Side-chain swaps in an antibody Fv against a Chryseobacterium DUF3781 protein

The surface that the binder covers is built from β-strands, nearby loops and a helical stretch close to the N terminus. It belongs to a DUF3781 domain-containing protein from Chryseobacterium, and the sequence used may represent just one domain. All structures and outcomes described here are model predictions, and none has been measured.

Target sequence: MKKNSNTSPELIALTGKTKKEIISILGNKYSENPEGSMIYATRIFFTTKKMFIIFNDHDIVEIVYTE

Starting Fv: VH: QVQLVQSGAEVKKPGASVKVSCKASGYKRSLPGINWVRQAPGQGLEWMGWIIASIGKTDYAQKVQGRVTMTADTSTSTAYMDLRSLRSDDTAVYYCARGRVRNGGFSLDVWGQGTTVTVSS VL: DIVMTQTPLSLSVTPGQPASISCKSSQSLLNINGVNLLYWYLQKPGQPPQLLIYEASNRASGVPDRFSGSGSGTDFTLKISRVEAEDVGIYYCMQSLQMPATFGQGTKVEIK

The two are predicted to dock like this:
Amino acid sequence: MKKNSNTSPELIALTGKTKKEIISILGNKYSENPEGSMIYATRIFFTTKKMFIIFNDHDIVEIVYTE
Amino acid sequence: QVQLVQSGAEVKKPGASVKVSCKASGYKRSLPGINWVRQAPGQGLEWMGWIIASIGKTDYAQKVQGRVTMTADTSTSTAYMDLRSLRSDDTAVYYCARGRVRNGGFSLDVWGQGTTVTVSS
Amino acid sequence: DIVMTQTPLSLSVTPGQPASISCKSSQSLLNINGVNLLYWYLQKPGQPPQLLIYEASNRASGVPDRFSGSGSGTDFTLKISRVEAEDVGIYYCMQSLQMPATFGQGTKVEIK
């Protein structure tokens, strides 16, 4: 649970947004899982960090998970 | 509305494993984040871990790390908790609960009915 | 882990009288945005827990207004303005600021 938005006001602020709003904030360079969650990847030095944007049944971001 | 229905009671011997299921209904989009919480007889609540079913990511409490595996089958809207190497102090009611994430935290706003697991020789 | 300490562990209340339950955390539950990640649950006899209060002071859907939560940082209180028979059970506080989420040890409320 803590890994999904635990340290950044920017990550916490992404919850409650629609897909369109997420694209407006984070851009259109993302991939999708089959069920519609969005994946943003950032390369930091030798590693790729992924951010997962997961929607609830009202098409509102409920979970933001970073690995 | 969202409901969580769990598998039936289990009686196990020490050293065995148990796999508890949690079937969700009332979702349109995907199975949500499912938490597992247990309660030993006469004791309080202990969070065991959770799974974000849509992406298969898990996080486990340190106390059960290495003995627990949480999985989900999104095609059947069912989450599973597999606890291995059972000991008598694993005797508890095991609950699944929906984690509703808000403002960087979560609440457990929908609970399954609980599954009693008894570990005795 | 964040330790959650409830007091009292048990209370016996005359119907219609108020009840107050304290929950103290070993560290502040205020997150970076100033939200207290503190939650209250009621476990009625023979039932799973049910959410009463989220983020310290917000009532969950369907929860009567005789329940109120207050507090900030490390000190939180659940109040029941007039205890009714259906309020019998064990009350738990929980934090979700840090993993693992942790619960208080519970406060048993009963009618005398």

Binder residues are marked HC (heavy chain) or LC (light chain) and are numbered sequentially along each chain, not by an antibody scheme. Each design is made from, and compared with, the best one so far, called the parent. The first parent is the starting Fv, which cannot be placed reliably on the target.

Design 1. With LC L97R in CDR-L3, the Fv ranks about the same as the parent. A long, positively charged side chain replaces a hydrophobic one, but neither version has a dependable position on the target, so no contacts can be assigned. The swap is not kept.

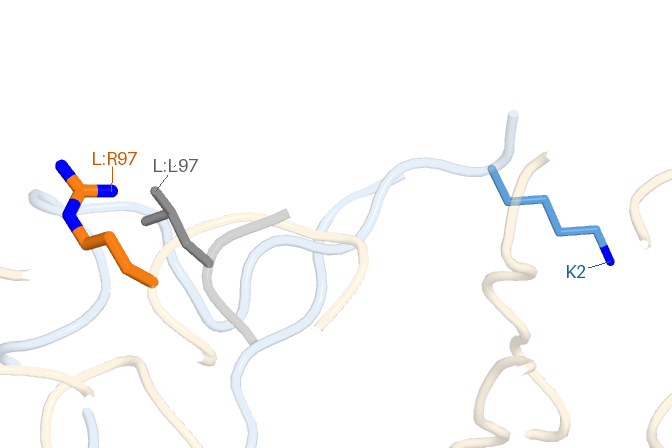
LC L97R is shown with target Lys2, with the old side chain in gray, the new one in orange and the target in blue. Only one of the repeated predictions is pictured each time, with dashes for its possible hydrogen bonds; the text follows the consensus of the predictions, so the two can differ.

Design 2. HC S54H, in CDR-H2, is predicted to impair binding. A small hydroxyl side chain gives way to a bulkier imidazole ring. The position may have little room, but the placement is uncertain both before and after, so no contacts support that inference. HC Ser54 stays.

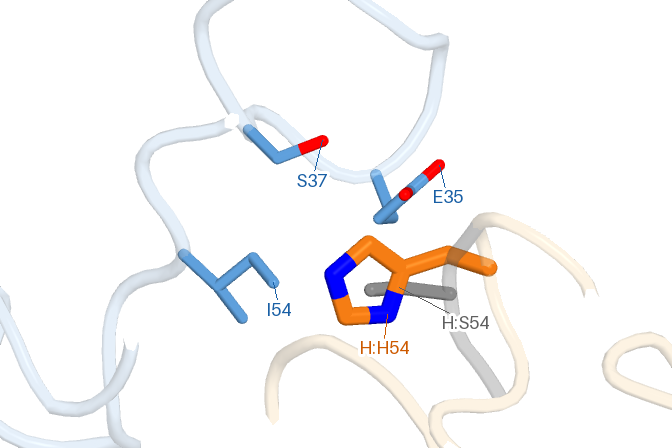
HC S54H is shown with target Glu35, Ser37 and Ile54.

Design 3. The CDR-H3 swap HC F106I leaves predicted binding essentially unchanged. The side chain remains hydrophobic while trading an aromatic ring for a branched aliphatic group. The complex is still poorly defined, and the starting Fv remains the parent.

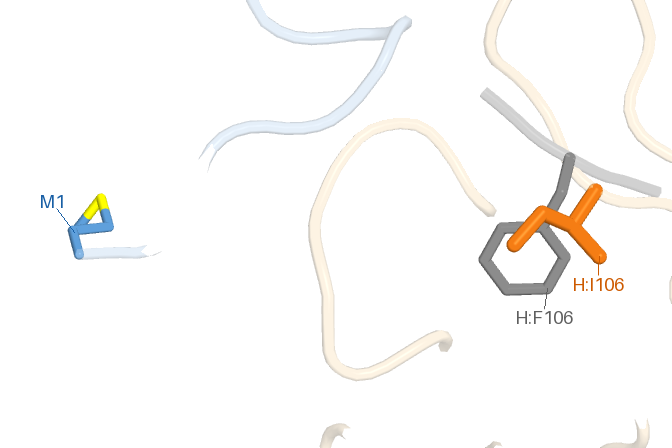
HC F106I appears with target Met1.

Design 4. HC I52D and HC S54K, made together in CDR-H2, score below the parent. They put opposite charges in place of a hydrophobic residue and a small polar one. There is no trustworthy interface to explain the loss, and it cannot be assigned to either swap alone. Both are dropped.

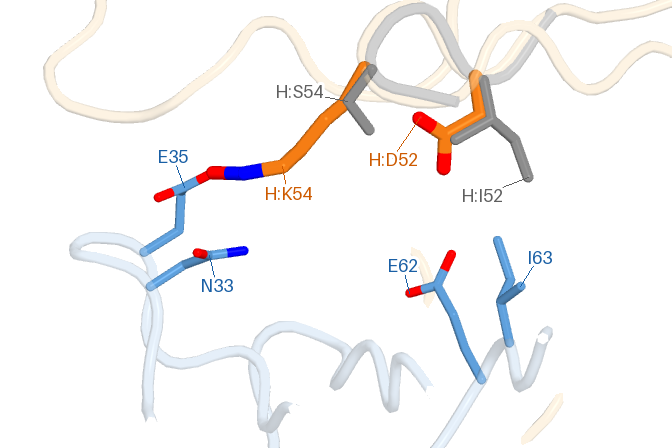
HC I52D and S54K are shown with target Asn33, Glu35, Glu62 and Ile63, with the old binder laid onto the new pose.

Design 5. HC P32G, in CDR-H1, ranks better than the parent. The Fv now takes a defined position on the target, although HC Gly32 itself makes no consistent contact. The effect is therefore probably indirect: proline restricts the backbone, and removing it may let the loop adopt a shape that suits this surface. This design becomes the parent.

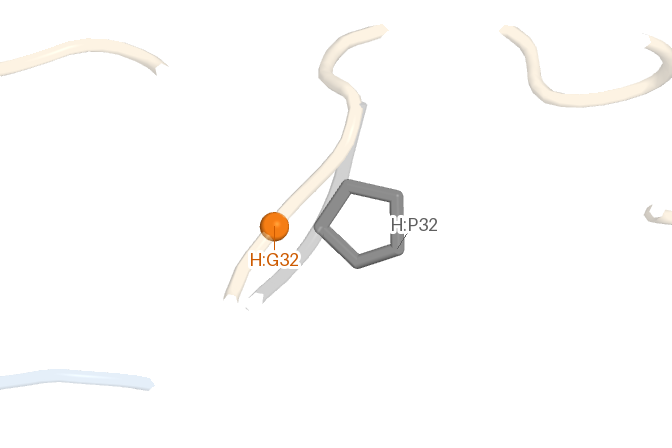
HC P32G is shown alone, as no target residue is close enough to be drawn.

Design 6. Predicted binding is far weaker with HC I55Q in CDR-H2. In the parent, HC Ile55 rests against target Phe52, Ile54 and Tyr65, a hydrophobic patch on the strands. With glutamine, the Fv loses its defined placement. A polar amide is probably a poor partner for this patch, since burying it without hydrogen bonds is costly. The parent is retained.

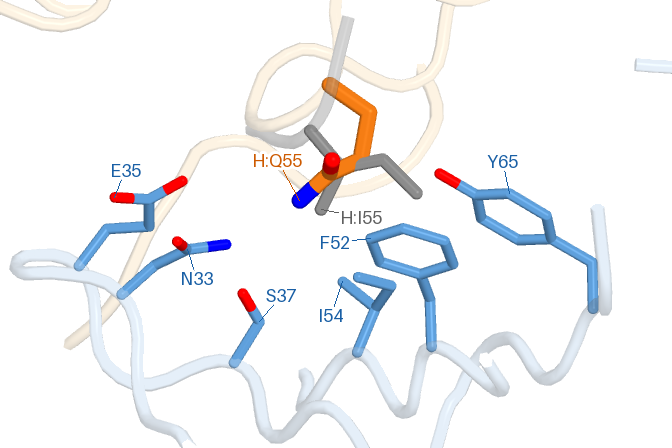
HC I55Q is drawn with target Asn33, Glu35, Ser37, Phe52, Ile54 and Tyr65.

Design 7. HC K57L, also in CDR-H2, scores far below the parent. HC Lys57 lies along target Phe52 and Tyr65 and forms a salt bridge with target Glu67, whereas the leucine design has no reliable binding mode. Leucine offers hydrocarbon surface but lacks the reach and charge of lysine, which may account for the loss. The swap is discarded.

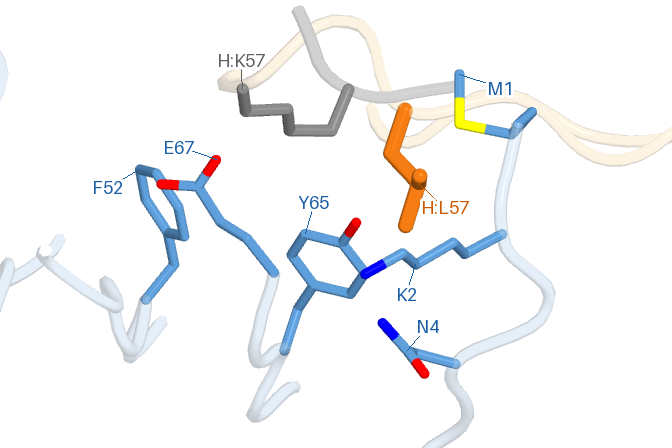
HC K57L is shown among target residues including Phe52, Tyr65 and Glu67.

Design 8. The design carrying HC I55V ranks far worse. Valine is only one carbon smaller than the isoleucine that meets target Phe52, Ile54 and Tyr65, yet the complex becomes uncertain. This suggests that hydrophobic character is not enough and that the side chain must also reach across the patch. HC Ile55 is kept.

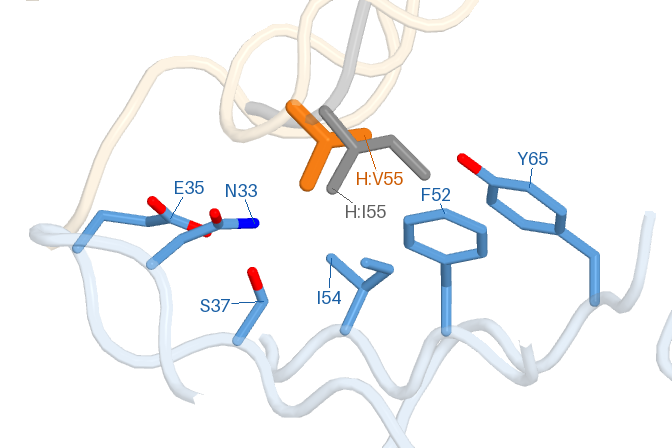
HC I55V appears with target Asn33, Glu35, Ser37, Phe52, Ile54 and Tyr65.

Design 9. HC I52F, in CDR-H2, is predicted to impair binding severely. HC Ile52 sits against target Ile63 and Tyr65, and with phenylalanine the Fv can no longer be placed with confidence. Both side chains are nonpolar, so the size or flat shape of the ring is the likelier problem. The parent is unchanged.

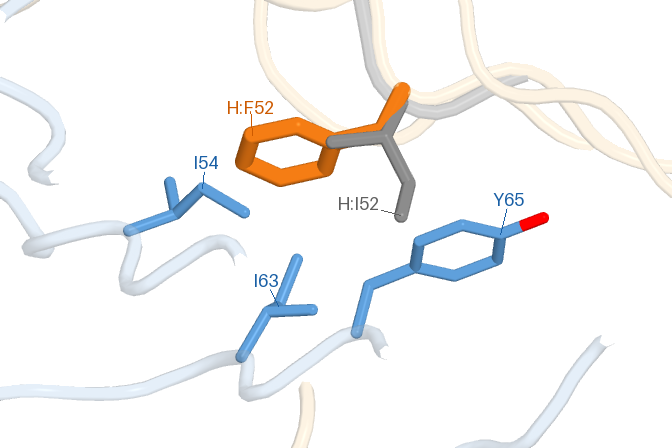
HC I52F is shown with target Ile54, Ile63 and Tyr65, with the variant laid onto the parent's pose.

Design 10. With HC K57F, the Fv is predicted to bind far worse. A ring could in principle stack with target Phe52 or Tyr65, both of which the lysine touches, but no dependable interface emerges. Like leucine, phenylalanine cannot pair with target Glu67, which again points to the charge as important. HC Lys57 stays.

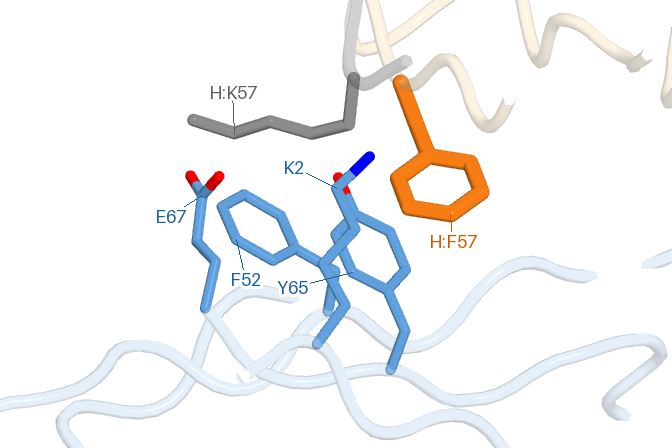
HC K57F is drawn with target Lys2, Phe52, Tyr65 and Glu67.

Design 11. LC N33V, in CDR-L1, scores above the parent. LC Asn33 only grazes target Ile12, while valine settles against both Pro9 and Ile12 on the target's helix. These residues are nonpolar, so a compact hydrophobic side chain plausibly suits them better than an amide. The swap is carried forward alongside HC P32G.

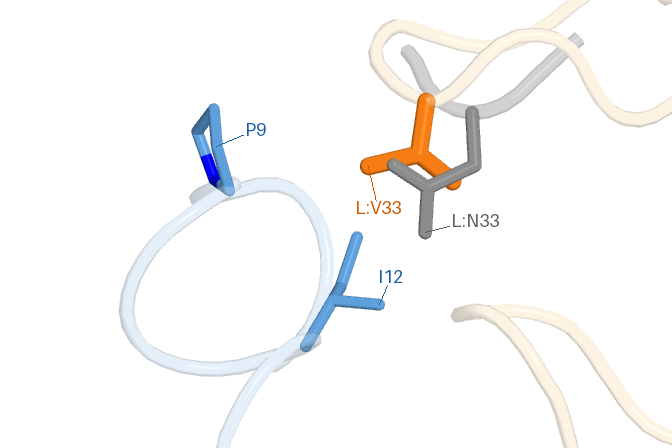
LC N33V is shown with target Pro9 and Ile12.

Design 12. Predicted binding is weaker with HC I55L. Leucine meets target Phe52, Ile54 and Tyr65 just as isoleucine does, so the contacts do not explain the drop. The two are isomers, and branching at the β-carbon may give isoleucine the closer fit. Design 11 remains the parent.

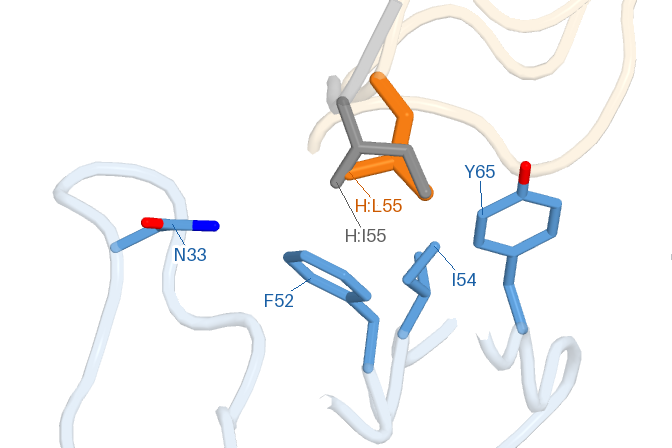
HC I55L appears with target Asn33, Phe52, Ile54 and Tyr65.

Design 13. HC I55Y ranks far worse than the parent. The fit of isoleucine against target Phe52, Ile54 and Tyr65 gives way to an ill-defined complex, perhaps because the phenol ring is too large. Taken with glutamine, valine and leucine, this suggests a site that selects for size and shape as well as nonpolar character. The swap is not kept.

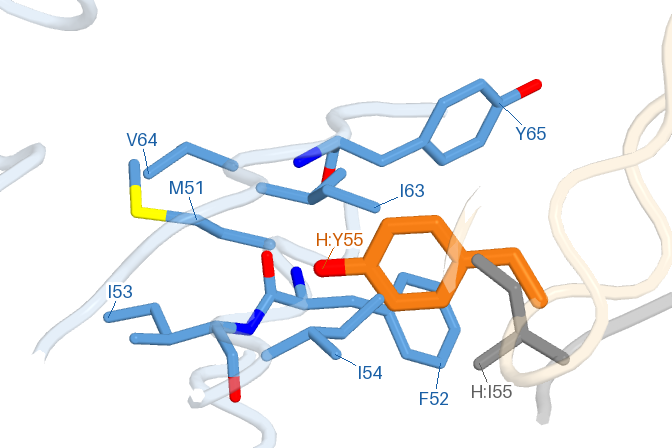
HC I55Y is shown with target residues including Phe52, Ile54, Ile63 and Tyr65, with the variant laid onto the parent's pose.

Design 14. The CDR-H1 pair HC R29Y and HC G32R scores far below the parent. HC Arg29 lies against target Phe55 and Asn56, makes a backbone hydrogen bond to target Asp57 and forms a salt bridge with target Asp59. HC Gly32 just brushes target Ile63 in this parent. After the swaps, the placement is unreliable. Loss of the salt bridge, crowding at HC position 32, or both could be responsible, and neither swap is retained.

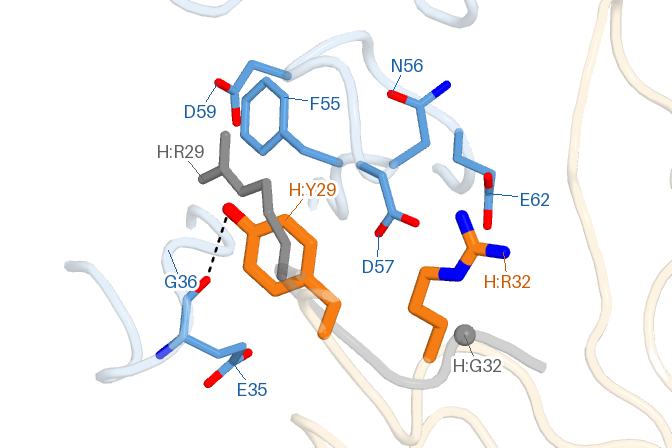
HC R29Y and G32R are drawn with target residues including Phe55, Asn56, Asp57, Asp59 and Glu62.

Design 15. HC G33L in CDR-H1 and LC I32V in CDR-L1 together score far above the parent. HC Leu33 makes only glancing contact with target Ile63, as the glycine did. LC Val32 keeps the isoleucine's contact with target Pro9 and adds target Ser8. Elsewhere, HC Trp50 comes to rest on target Tyr65, and HC Ser54 gains a backbone hydrogen bond to target Asn33. These gains in CDR-H2 suggest that the whole Fv seats more closely, although the contribution of each swap is unknown. Both enter the new parent.

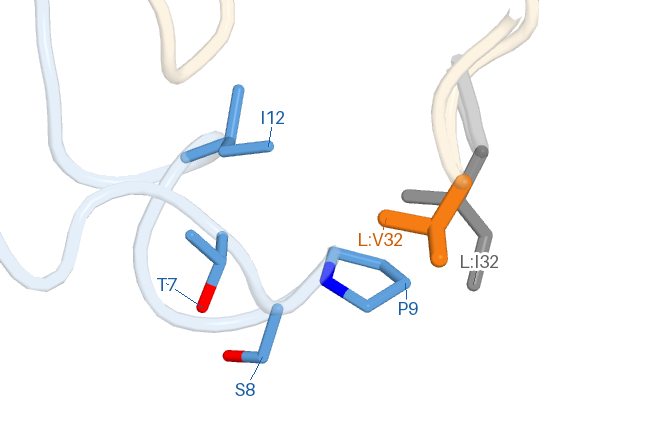
LC I32V is shown with target Thr7, Ser8, Pro9 and Ile12.

Design 16. HC Y27H, in CDR-H1, ranks about level with the parent. Either ring only skims target Asp57, consistent with a position at the edge of the interface. A new contact between HC Asp59 and target Lys3 brings no evident benefit, and the parent keeps HC Tyr27.

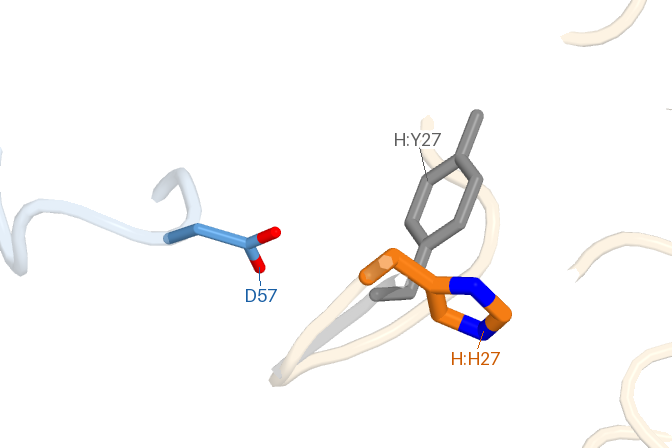
HC Y27H appears with target Asp57.

Design 17. Combining HC K57V in CDR-H2 with HC G99Q in CDR-H3 makes predicted binding far weaker. HC Val57 still touches target Tyr65 but loses target Phe52 and the salt bridge to Glu67. HC Gln99, like the glycine, scarcely reaches target Glu62. Elsewhere, HC Leu33 closes onto target Ile63, but HC Val101 loses that residue, HC Ile55 loses target Ile54, and HC Ser54 loses its hydrogen bond to target Asn33. Removal of the lysine is a plausible cause given designs 7 and 10, though the glutamine may also contribute. Both swaps are dropped.

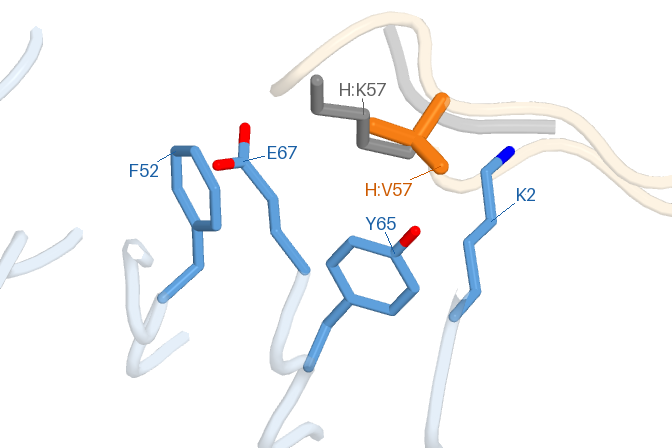
HC K57V is drawn with target Lys2, Phe52, Tyr65 and Glu67.

Design 18. The Fv with HC K57P in CDR-H2 and HC V101Y in CDR-H3 is predicted to bind worse. HC Pro57 retains target Tyr65 but gives up target Phe52 and Glu67, and HC Trp50 also loses its contact with target Tyr65. HC Tyr101 preserves the valine's backbone hydrogen bond to target Glu62 and its contacts with Glu62 and Ile63, while adding target Asn6. The losses in CDR-H2 may outweigh that addition, but the tyrosine is not tested alone. Neither swap is kept.

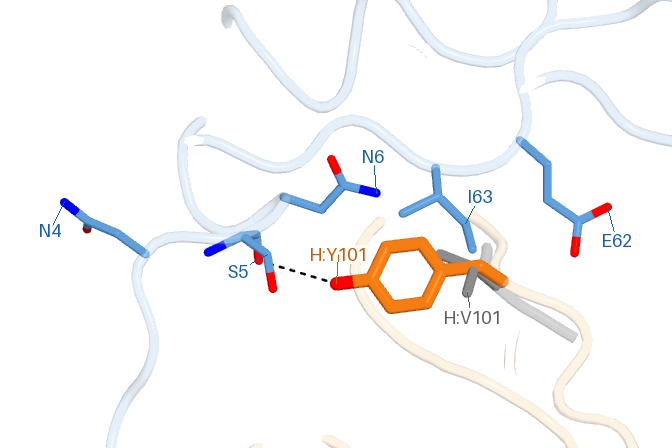
HC V101Y is shown with target Asn4, Ser5, Asn6, Glu62 and Ile63.

The best design overall is design 15, which carries HC P32G, HC G33L, LC I32V and LC N33V. It ranks far better than the starting Fv, and its interface is predicted with confidence.

Final Fv: VH: QVQLVQSGAEVKKPGASVKVSCKASGYKRSLGLINWVRQAPGQGLEWMGWIIASIGKTDYAQKVQGRVTMTADTSTSTAYMDLRSLRSDDTAVYYCARGRVRNGGFSLDVWGQGTTVTVSS VL: DIVMTQTPLSLSVTPGQPASISCKSSQSLLNVVGVNLLYWYLQKPGQPPQLLIYEASNRASGVPDRFSGSGSGTDFTLKISRVEAEDVGIYYCMQSLQMPATFGQGTKVEIK

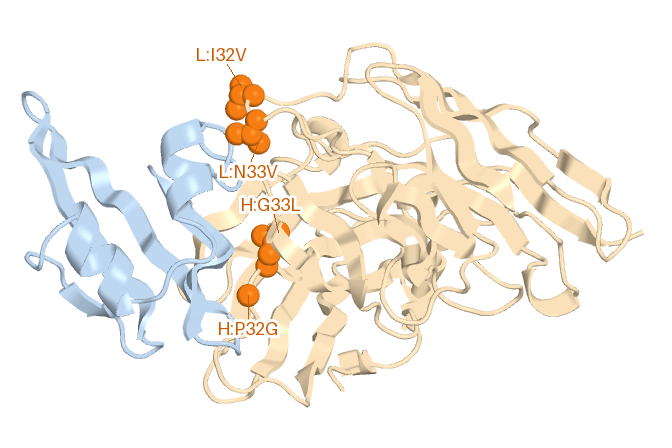
The whole final complex is shown with the target in pale blue, the binder in pale orange and the side chains that differ from the start as orange spheres.

The predictions favor a binder whose CDR-H2 closely fits the hydrophobic strand surface formed by target Phe52, Ile54, Ile63 and Tyr65. Isoleucine is preferred at HC positions 52 and 55 over every alternative tried, and HC Trp50 adds contact with target Tyr65 and Lys3. At HC position 57 they favor lysine, which can both lie along the aromatic rings and pair with target Glu67.

Around this core, the modelled interface meets acidic residues with basic or polar ones. HC Arg29 pairs with target Asp59 and HC Arg100 with target Glu62. Backbone hydrogen bonds link HC Lys28 and Arg29 to target Asp57, and HC Val101 to target Glu62. HC Ser54 hydrogen-bonds to target Asn33 and Ser37, and framework residue HC Thr74 to target Glu35. Most of these roles are inferred from the structure and are not isolated by a single swap.

The predicted gains come from outside CDR-H2. They favor glycine over proline at HC position 32, valine at LC position 33 against target Pro9 and Ile12, and the combination of HC Leu33 with LC Val32. The changes they argue against are polar, smaller, larger or differently branched side chains at HC position 55, bulky rings at HC positions 52 and 54, and loss of the long, positively charged side chain at HC position 57.